# A helical minibinder on a bacterial MmcQ/YjbR family protein

The binder covered a patch of strands, histidine-bearing loops and a short helical stretch on its target, a bacterial MmcQ/YjbR family DNA-binding protein. All structures were computed, and every effect on binding was a call based on how a structure prediction model rated the interface, not a measurement.

Target: MPTNNFPFDLVRKLAMTLPNVVEGTVHGAPSWKLNGKLLACQAVHKSAEPNSLLVKMSPADRKQLLSAEPDTYYVTEHYANASVILVRLDQINSKALKSLLKTSWLFLSEE

Starting binder, 66 residues: MLTKRERKIARLSEGQQRQLRMYYEDERKEYIEQALKKNPSALDTEEARRAFLEEFERDFYEILLN

Modelled complex:
């Protein structure tokens, strides 16, 4: 159960700086989409830790992030075959989060 | 003619398709339970149930099928 929305207010602020990003909901939780494609959403599946952000990400970039920053980024078996990464929002600073969201934006733009 | 979603599913291995169906049924069950917990009358009409399930299905595949 989420105890506050502060980390997701920062996600909203940063995501909404990206061109053509629109806020919505996915499974009743906050989401951000680029041209109808999911960029990020609050992770609400039971396999995800509290205060997790789910972010669309190429498998190659996910592998690199999991290796480089395993305290920040993770994936569960549930998401293993999807092009997404999970982010512990209490372990990421705003600069890294902005860069991550831009990386996701670029990934979706190339599709 | 197959939809875009159906084409993506068709490219998956048989094992991956079975896993996706398992996740679908599990998550749908949980989302129905949560909806009824918040409002016991949430799915009392066919129209409400259809709308709920269509929204769930769209979101499910948006997350898990790339």
């Amino acid at each position: 159960m989420p105890t506050n929305n502060f980390p997701f207010d920062l996600v909203r602020k940063l995501a909404m700086t990206l061109p053509n990003v629109v806020e919505g909901t996915v499974h009743g939780a906050p989401s951000w989409k680029l041209n109808g494609k999911l960029l990020a959403c609050q992770a609400v599946h039971k396999s995800a830790e509290p205060n997790s952000l789910l972010v669309k990400m190429s498998p190659a970039d996910r592998k690199q992030l999991l290796s480089a920053e395993p305290d920040t980024y993770y994936v569960t078996e549930h998401y293993a075959n999807a092009s997404v990464i999970l982010v512990r929002l209490d372990q990421i600073n705003s600069k890294a989060l902005k860069s991550l969201l831009k990386t996701s934006w670029l990934f979706l733009s190339e599709e | 003619m197959l939809t875009k979603r159906e084409r993506k599913i068709a490219r998956l291995s048989e094992g991956q398709q079975r896993q996706l169906r398992m996740y679908y049924e599990d998550e749908r069950k949980e989302y129905i339970e949560q909806a009824l917990k918040k409002n016991p009358s949430a799915l009392d009409t066919e129209e409400a149930r259809r709308a709920f399930l269509e929204e769930f299905e769209r979101d499910f595949y948006e997350i898990l099928l790339n």

Binder helix 2 ran past target N81, H78, H45 and K46, while helix 3 lay against V26, H27, L38 and Y79. Mutations always refer to the binder, and each mutant was built from and compared with the working design, the best so far.

## Helix 2 and its neighbours on helix 3

The first mutant was Q34->E, at a helix 2 glutamine with no steady target contact. The predicted verdict was neutral. E34 made no lasting contact either, which probably explained the indifference. Elsewhere, the binder's I63 backbone gained a hydrogen bond to target K56, and binder N66 came away from target A82. The starting design was kept.

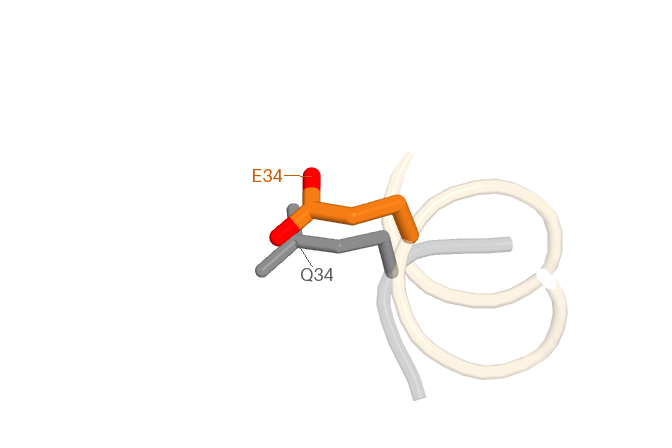
Q34->E with no target residue close enough to draw; close-ups show old side chains in gray, new ones in orange and target residues in blue. Only one of the repeated predictions is pictured each time, with dashes for its possible hydrogen bonds; the text counts only contacts that most of the models share.

Next came Y31->L with I63->G. Y31 had rested against target H27, and I63, on helix 3, against target V26 and Y79. This form was predicted to perform worse than the working design, and it could not be placed reliably on the target. Leucine lacks the aromatic face, and glycine both removes a hydrophobic side chain and weakens helices, so either could have been responsible.

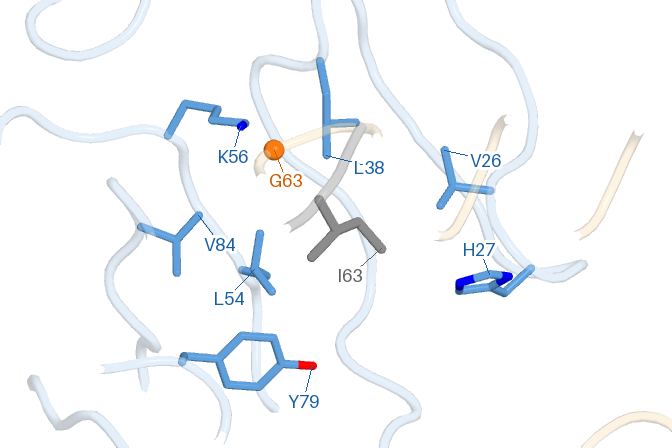
I63->G overlaid on the earlier pose, with target V26, H27, L38 and Y79 among the residues drawn.

Q16->R was paired with E55->R. Q16, on helix 2, had only grazed target N81, and E55, on helix 3, had no steady partner. The binder bearing both was predicted to engage the target more tightly. R16 lay against N81 and hydrogen-bonded to its backbone, R55 stayed free, and the binder's I63 backbone bonded to target K56. Arginine's reach offered a plausible reason, though neither mutation was isolated. This became the working design.

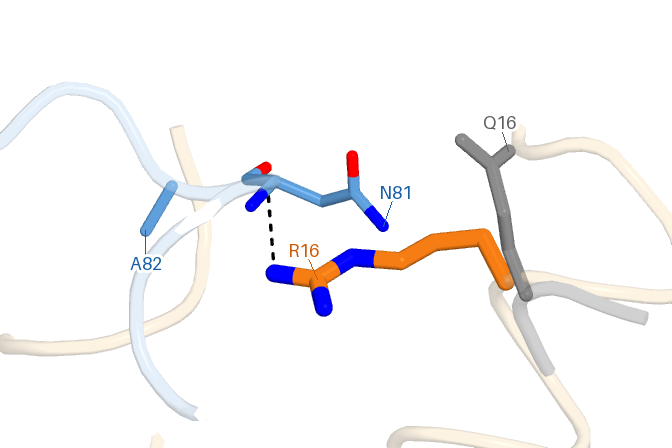
Q16->R beside target N81 and A82.

The following mutant combined Y23->F and Y31->A, changing the helix 2 tyrosines that leaned on target H78 and H27, respectively. The computed verdict was a large loss, with no dependable pose. Alanine removed a whole ring and phenylalanine only a hydroxyl, so position 31 seemed the likelier cause.

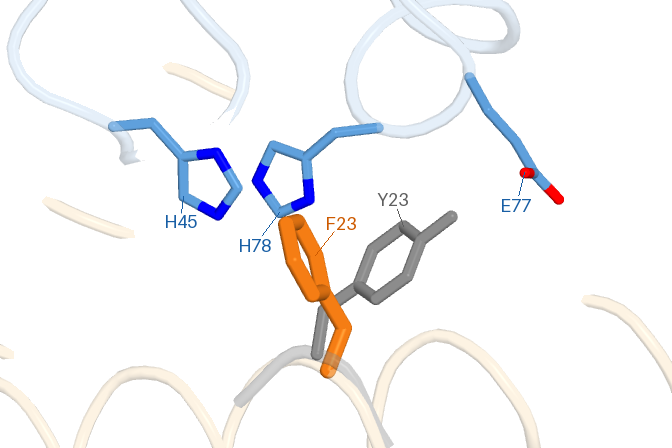
Y23->F superimposed on the earlier pose, near target H45, E77 and H78.

R16->Q was then combined with Y31->A, replacing the arginine bonded to target N81 and the tyrosine against target H27. This form was predicted to perform far worse, and its placement was uncertain. Glutamine at 16 had been compatible with a defined pose in the starting design, so suspicion again fell on the missing Y31 ring.

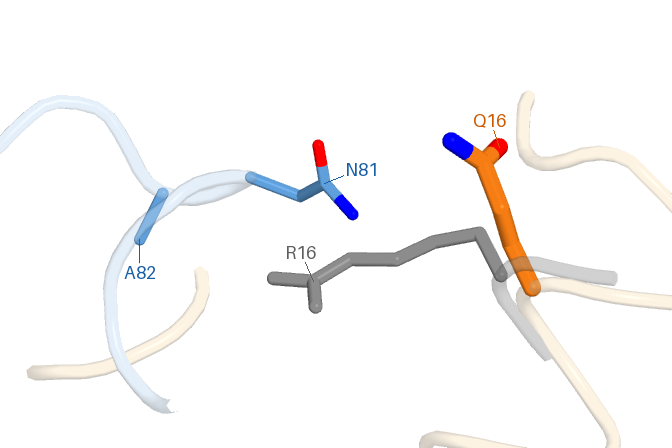
R16->Q laid onto the earlier pose, next to target N81 and A82.

Y23->F was tried alone, at the ring that lay on target H78. The binder bearing it was expected to engage about as tightly as the working design. F23 kept the H78 contact, suggesting that the ring mattered more than the hydroxyl and that Y31->A had driven the earlier paired loss. The mutation was not adopted at this step.

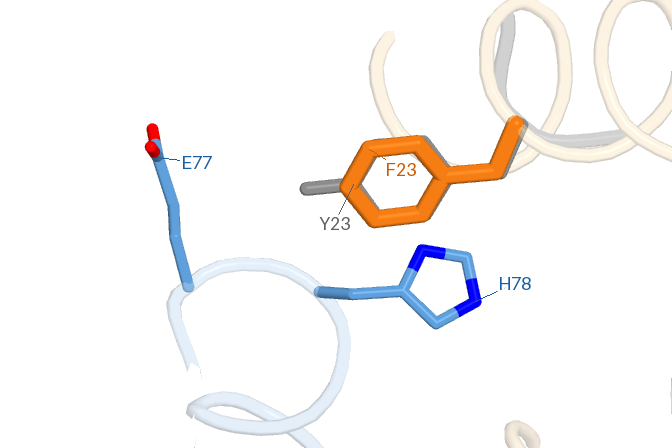
Y23->F beside target E77 and H78.

## The faces toward target H27, H78 and N81

E27->Y came with F56->P. Binder E27 had touched target H45 and H78 and hydrogen-bonded to the latter, while binder F56 had rested on target H27. The predicted verdict was a large loss, without a credible pose. Proline could have kinked helix 3, and tyrosine could have crowded the histidines; the pair did not separate these explanations.

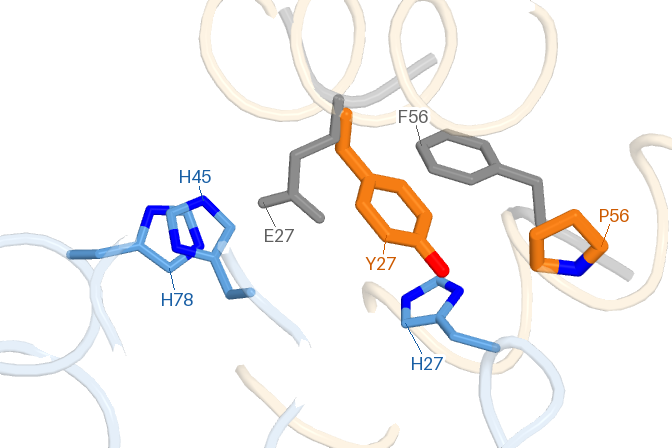
E27->Y and F56->P overlaid on the earlier pose, with target H27, H45 and H78.

Y23->F was paired with K38->E. Y23 sat against target H78, whereas binder K38, late in helix 2, had no steady target contact. Against the target, this form was predicted to perform better. F23 stayed on H78 and E38 found no partner, so the contacts did not explain the gain. Since Y23->F alone had been neutral, the charge reversal probably contributed, perhaps through long-range electrostatics. Both mutations entered the working design.

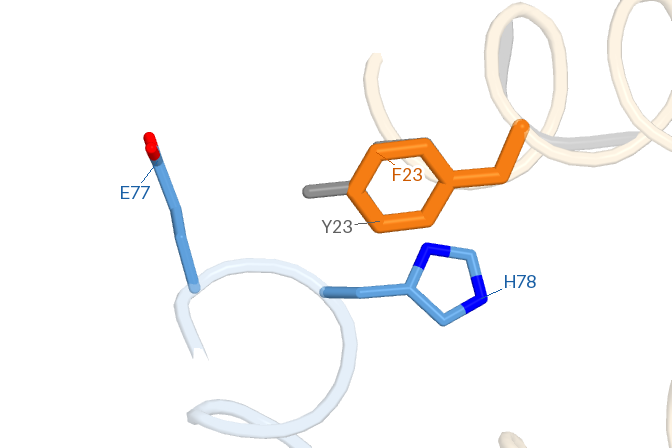
Y23->F with target E77 and H78.

F60->L changed a helix 3 residue that only brushed target H27. The binder bearing it was predicted to engage far less tightly. L60 brushed H27 much as before, but binder L64 lost its contact with target H78. The ring may have braced the binder's helices and positioned its neighbours, a role that direct contacts would miss.

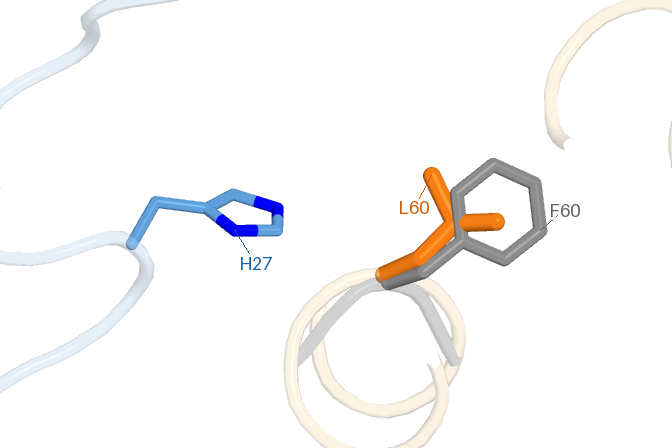
F60->L near target H27.

D26->N and F56->Q were made together. Binder D26 had formed a salt bridge with target K46, and F56 had lain against target H27. The computed verdict was a loss. Uncharged N26 had no steady partner, while Q56 hydrogen-bonded to H27. Binder I63 also reached target C41, and the binder's L65 backbone bonded to target K56. These additions apparently did not offset the lost charge or the lost packing on H27, whose shares remained unclear.

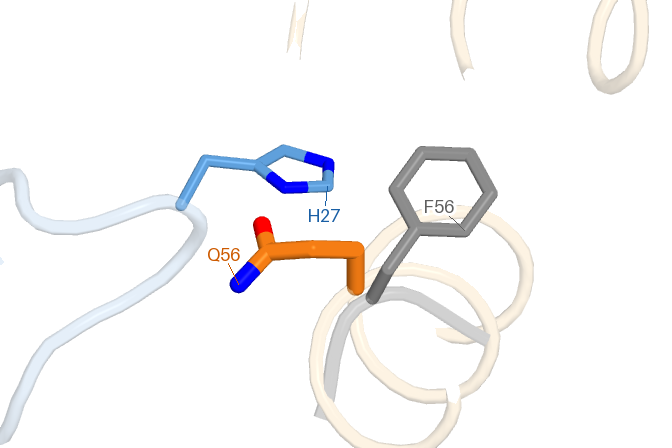
F56->Q beside target H27.

R16->P replaced the arginine that lay along target N81 and bonded to its backbone. This form was predicted to perform far worse. P16 scarcely reached N81. Proline cannot donate the hydrogen bond and may also have distorted helix 2, a cost that the original glutamine would not have carried.

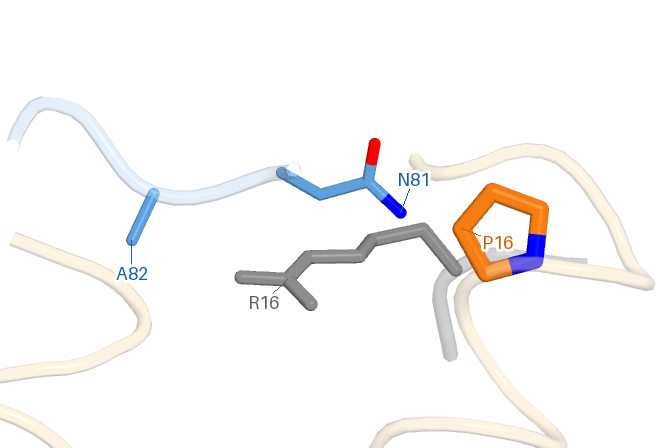
R16->P next to target N81 and A82.

D26->Q was combined with F60->R, altering the salt-bridge partner of target K46 and the ring that skimmed target H27. The binder bearing them was expected to engage far less tightly, and no reliable pose emerged. A charge in place of the F60 ring may have upset the binder's packing, in keeping with the leucine mutant, although D26->Q could have contributed.

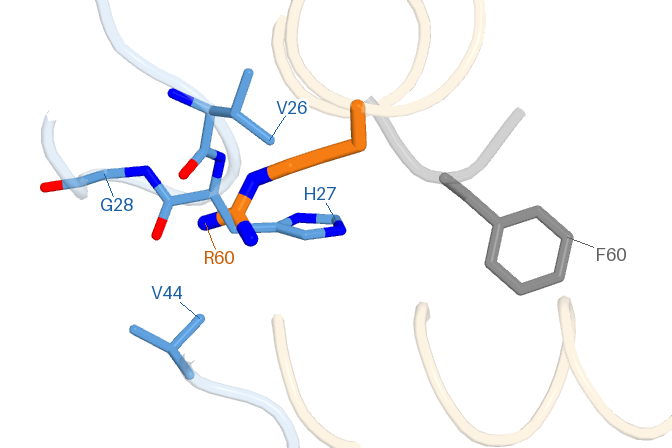
F60->R superimposed on the earlier pose, with target V26, H27, G28 and V44.

F60->Y was tested alone, at the same glancing contact with target H27. The predicted verdict was neutral. Y60 touched H27 just as lightly. Tolerance of tyrosine but not leucine suggested that this position needed an aromatic ring. F60 was retained.

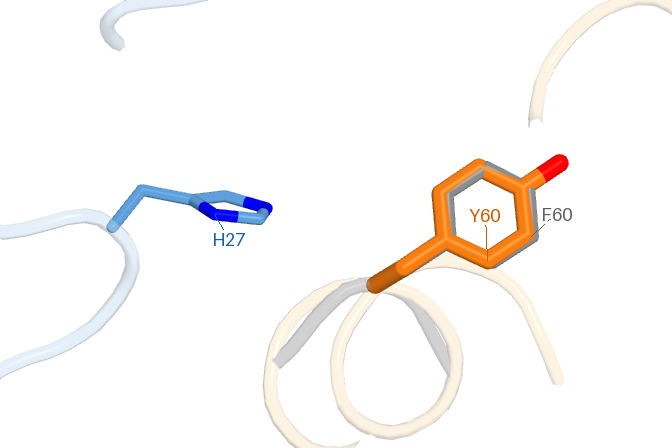
F60->Y near target H27.

E27->D shortened the helix 2 acid that touched target H45 and H78 and hydrogen-bonded to H78. This form was predicted to perform better. D27 hydrogen-bonded to both histidines and still lay against H78, although the salt bridge from binder D26 to target K46 disappeared. The shorter side chain probably held its carboxylate at a better distance from the two rings, and that salt bridge appeared dispensable here. D27 joined the working design.

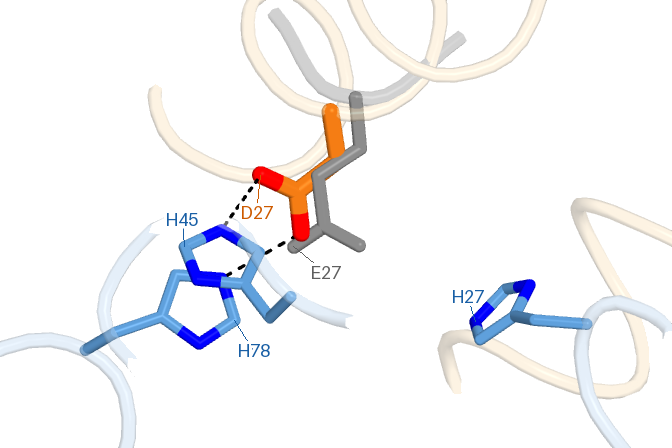
E27->D among target H27, H45 and H78.

## Helix 3 and the acids of helix 2

E62->R was paired with I63->F. E62 had lain against target L38 and bonded to its backbone, I63 had nestled against target V26 and Y79, and both binder backbones bonded to target K56. The binder bearing the pair was predicted to engage far less tightly and had no trustworthy pose. Arginine would suit the acid's hydrogen-bonding role poorly, and phenylalanine may have overfilled the isoleucine's space. Neither was isolated.

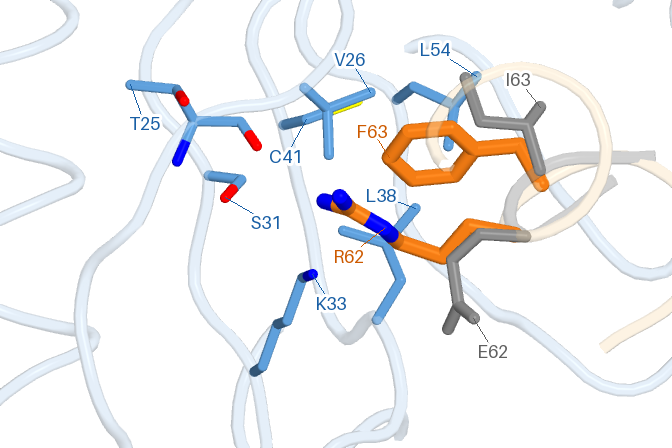
E62->R and I63->F laid onto the earlier pose, with target V26, K33, L38 and C41 among the residues drawn.

F56->E came with D59->E. F56 had rested on target H27, and D59 had touched target V26 and H27 and bonded to the H27 backbone. The computed verdict was neutral. E56 both lay against H27 and hydrogen-bonded to it, and E59 kept the backbone bond and the V26 contact. Binder Y31 added a bond to H27, and binder I63 reached target L38. These contacts may have made up for the ring. The working design stayed unchanged.

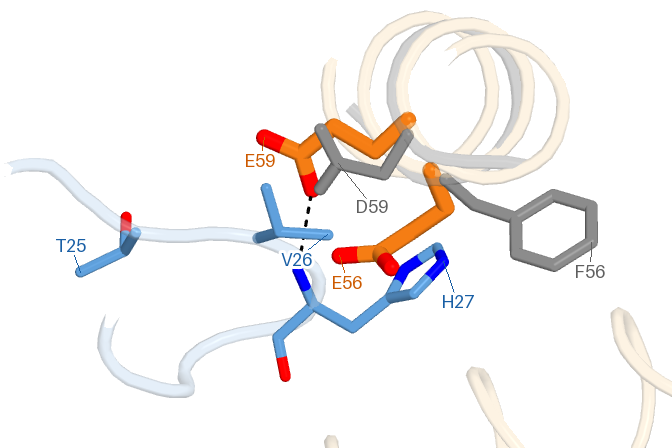
F56->E and D59->E beside target T25, V26 and H27.

D27->E was combined with F56->K. D27 had bridged target H45 and H78, and F56 had covered target H27. This form was predicted to perform far worse, with no dependable placement. Restoring glutamate presumably surrendered the earlier gain, but E27 had supported a pose before. Lysine therefore seemed an additional liability, perhaps because a positive charge suited H27 poorly.

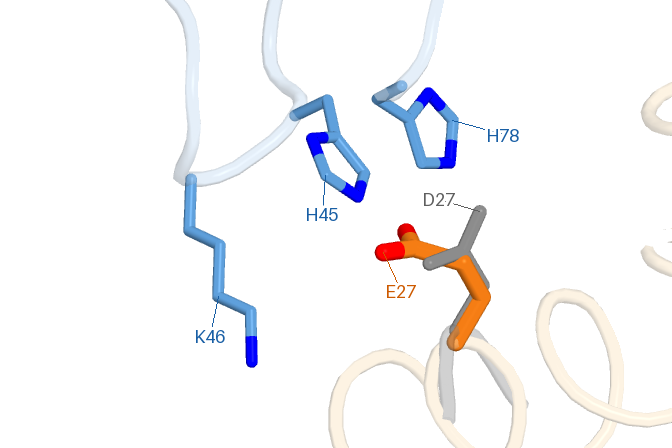
D27->E overlaid on the earlier pose, near target H45, K46 and H78.

E30->L was paired with D59->E. E30, on helix 2, had leaned on target K46, and D59 had touched target V26 and H27, bonding to the latter's backbone. The binder bearing them was expected to engage about as tightly as the working design. L30 lay against H45 and K46, E59 kept the old contacts and added a bond to the H27 side chain, and binder R55 bonded to target T25. Both positions seemed accommodating, but the extra contacts brought no clear predicted benefit, and neither mutation was kept.

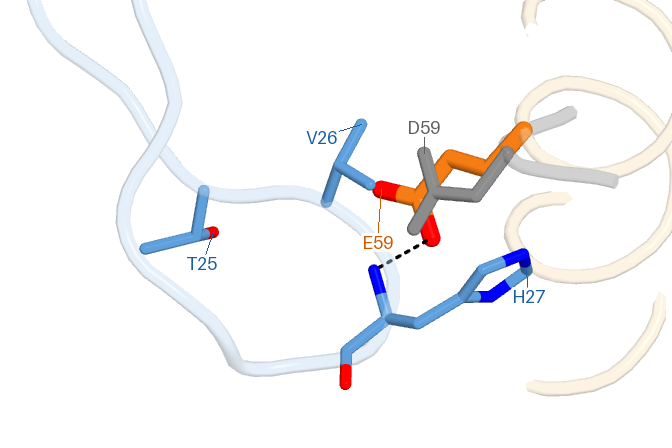
D59->E with target T25, V26 and H27.

D59->Q was made with L64->F. D59 had sat against target V26 and H27 with its bond to the H27 backbone, and L64 against target H78 and Y79. The predicted verdict was a large loss. Q59 bonded to the backbones of T25 and H27 and touched V26, while F64 kept its neighbours and reached target A82. The contacts did not explain the drop. Lost charge at 59, where glutamate had been tolerated, or excess bulk at 64 might have done so.

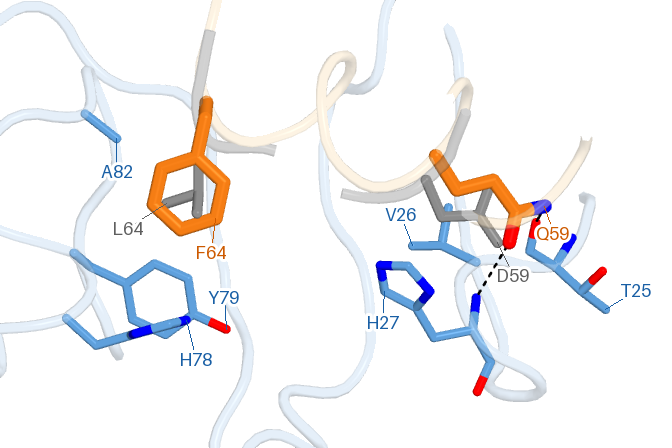
D59->Q and L64->F among target T25, V26, H27, H78, Y79 and A82.

## The whole interface

The best design carried Q16->R, Y23->F, E27->D, K38->E and E55->R. It was predicted to bind far better than the start, with a confidently modelled interface.

Final binder: MLTKRERKIARLSEGRQRQLRMFYEDDRKEYIEQALKENPSALDTEEARRAFLERFERDFYEILLN

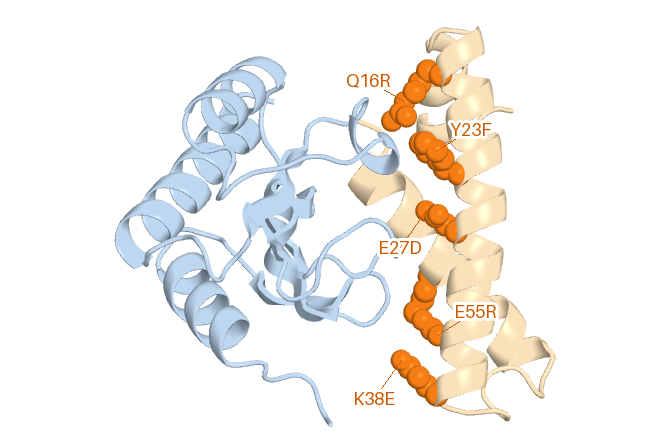
The final complex, with the target in pale blue, the binder in pale orange and the side chains changed from the start as orange spheres.

On helix 2, the predictions favored a short acid at binder position 27 between target H45 and H78, an aromatic ring at 23 against H78, and tyrosine at 31 against target H27. Arginine at 16 and the untested glutamine at 19 supplied hydrogen bonds to target N81. E38 and R55 arrived in improved pairs without any steady target contact of their own.

On helix 3, they favored an acid at 59 by the target H27 backbone, glutamate at 62 by target L38, and aliphatic I63 and L64 against target V26, H78 and Y79, though this evidence came from paired mutations. Position 60 needed an aromatic ring despite its faint contact. Position 56 took phenylalanine, or glutamate alongside E59.

The predictions disfavored proline in these helices and leucine at 60. With less certainty about the individual cause, they also disfavored shrinking Y31, positive charges at 56, 60 or 62, glycine at 63, and phenylalanine at 63 or 64. Additional contacts alone were a poor guide to predicted binding.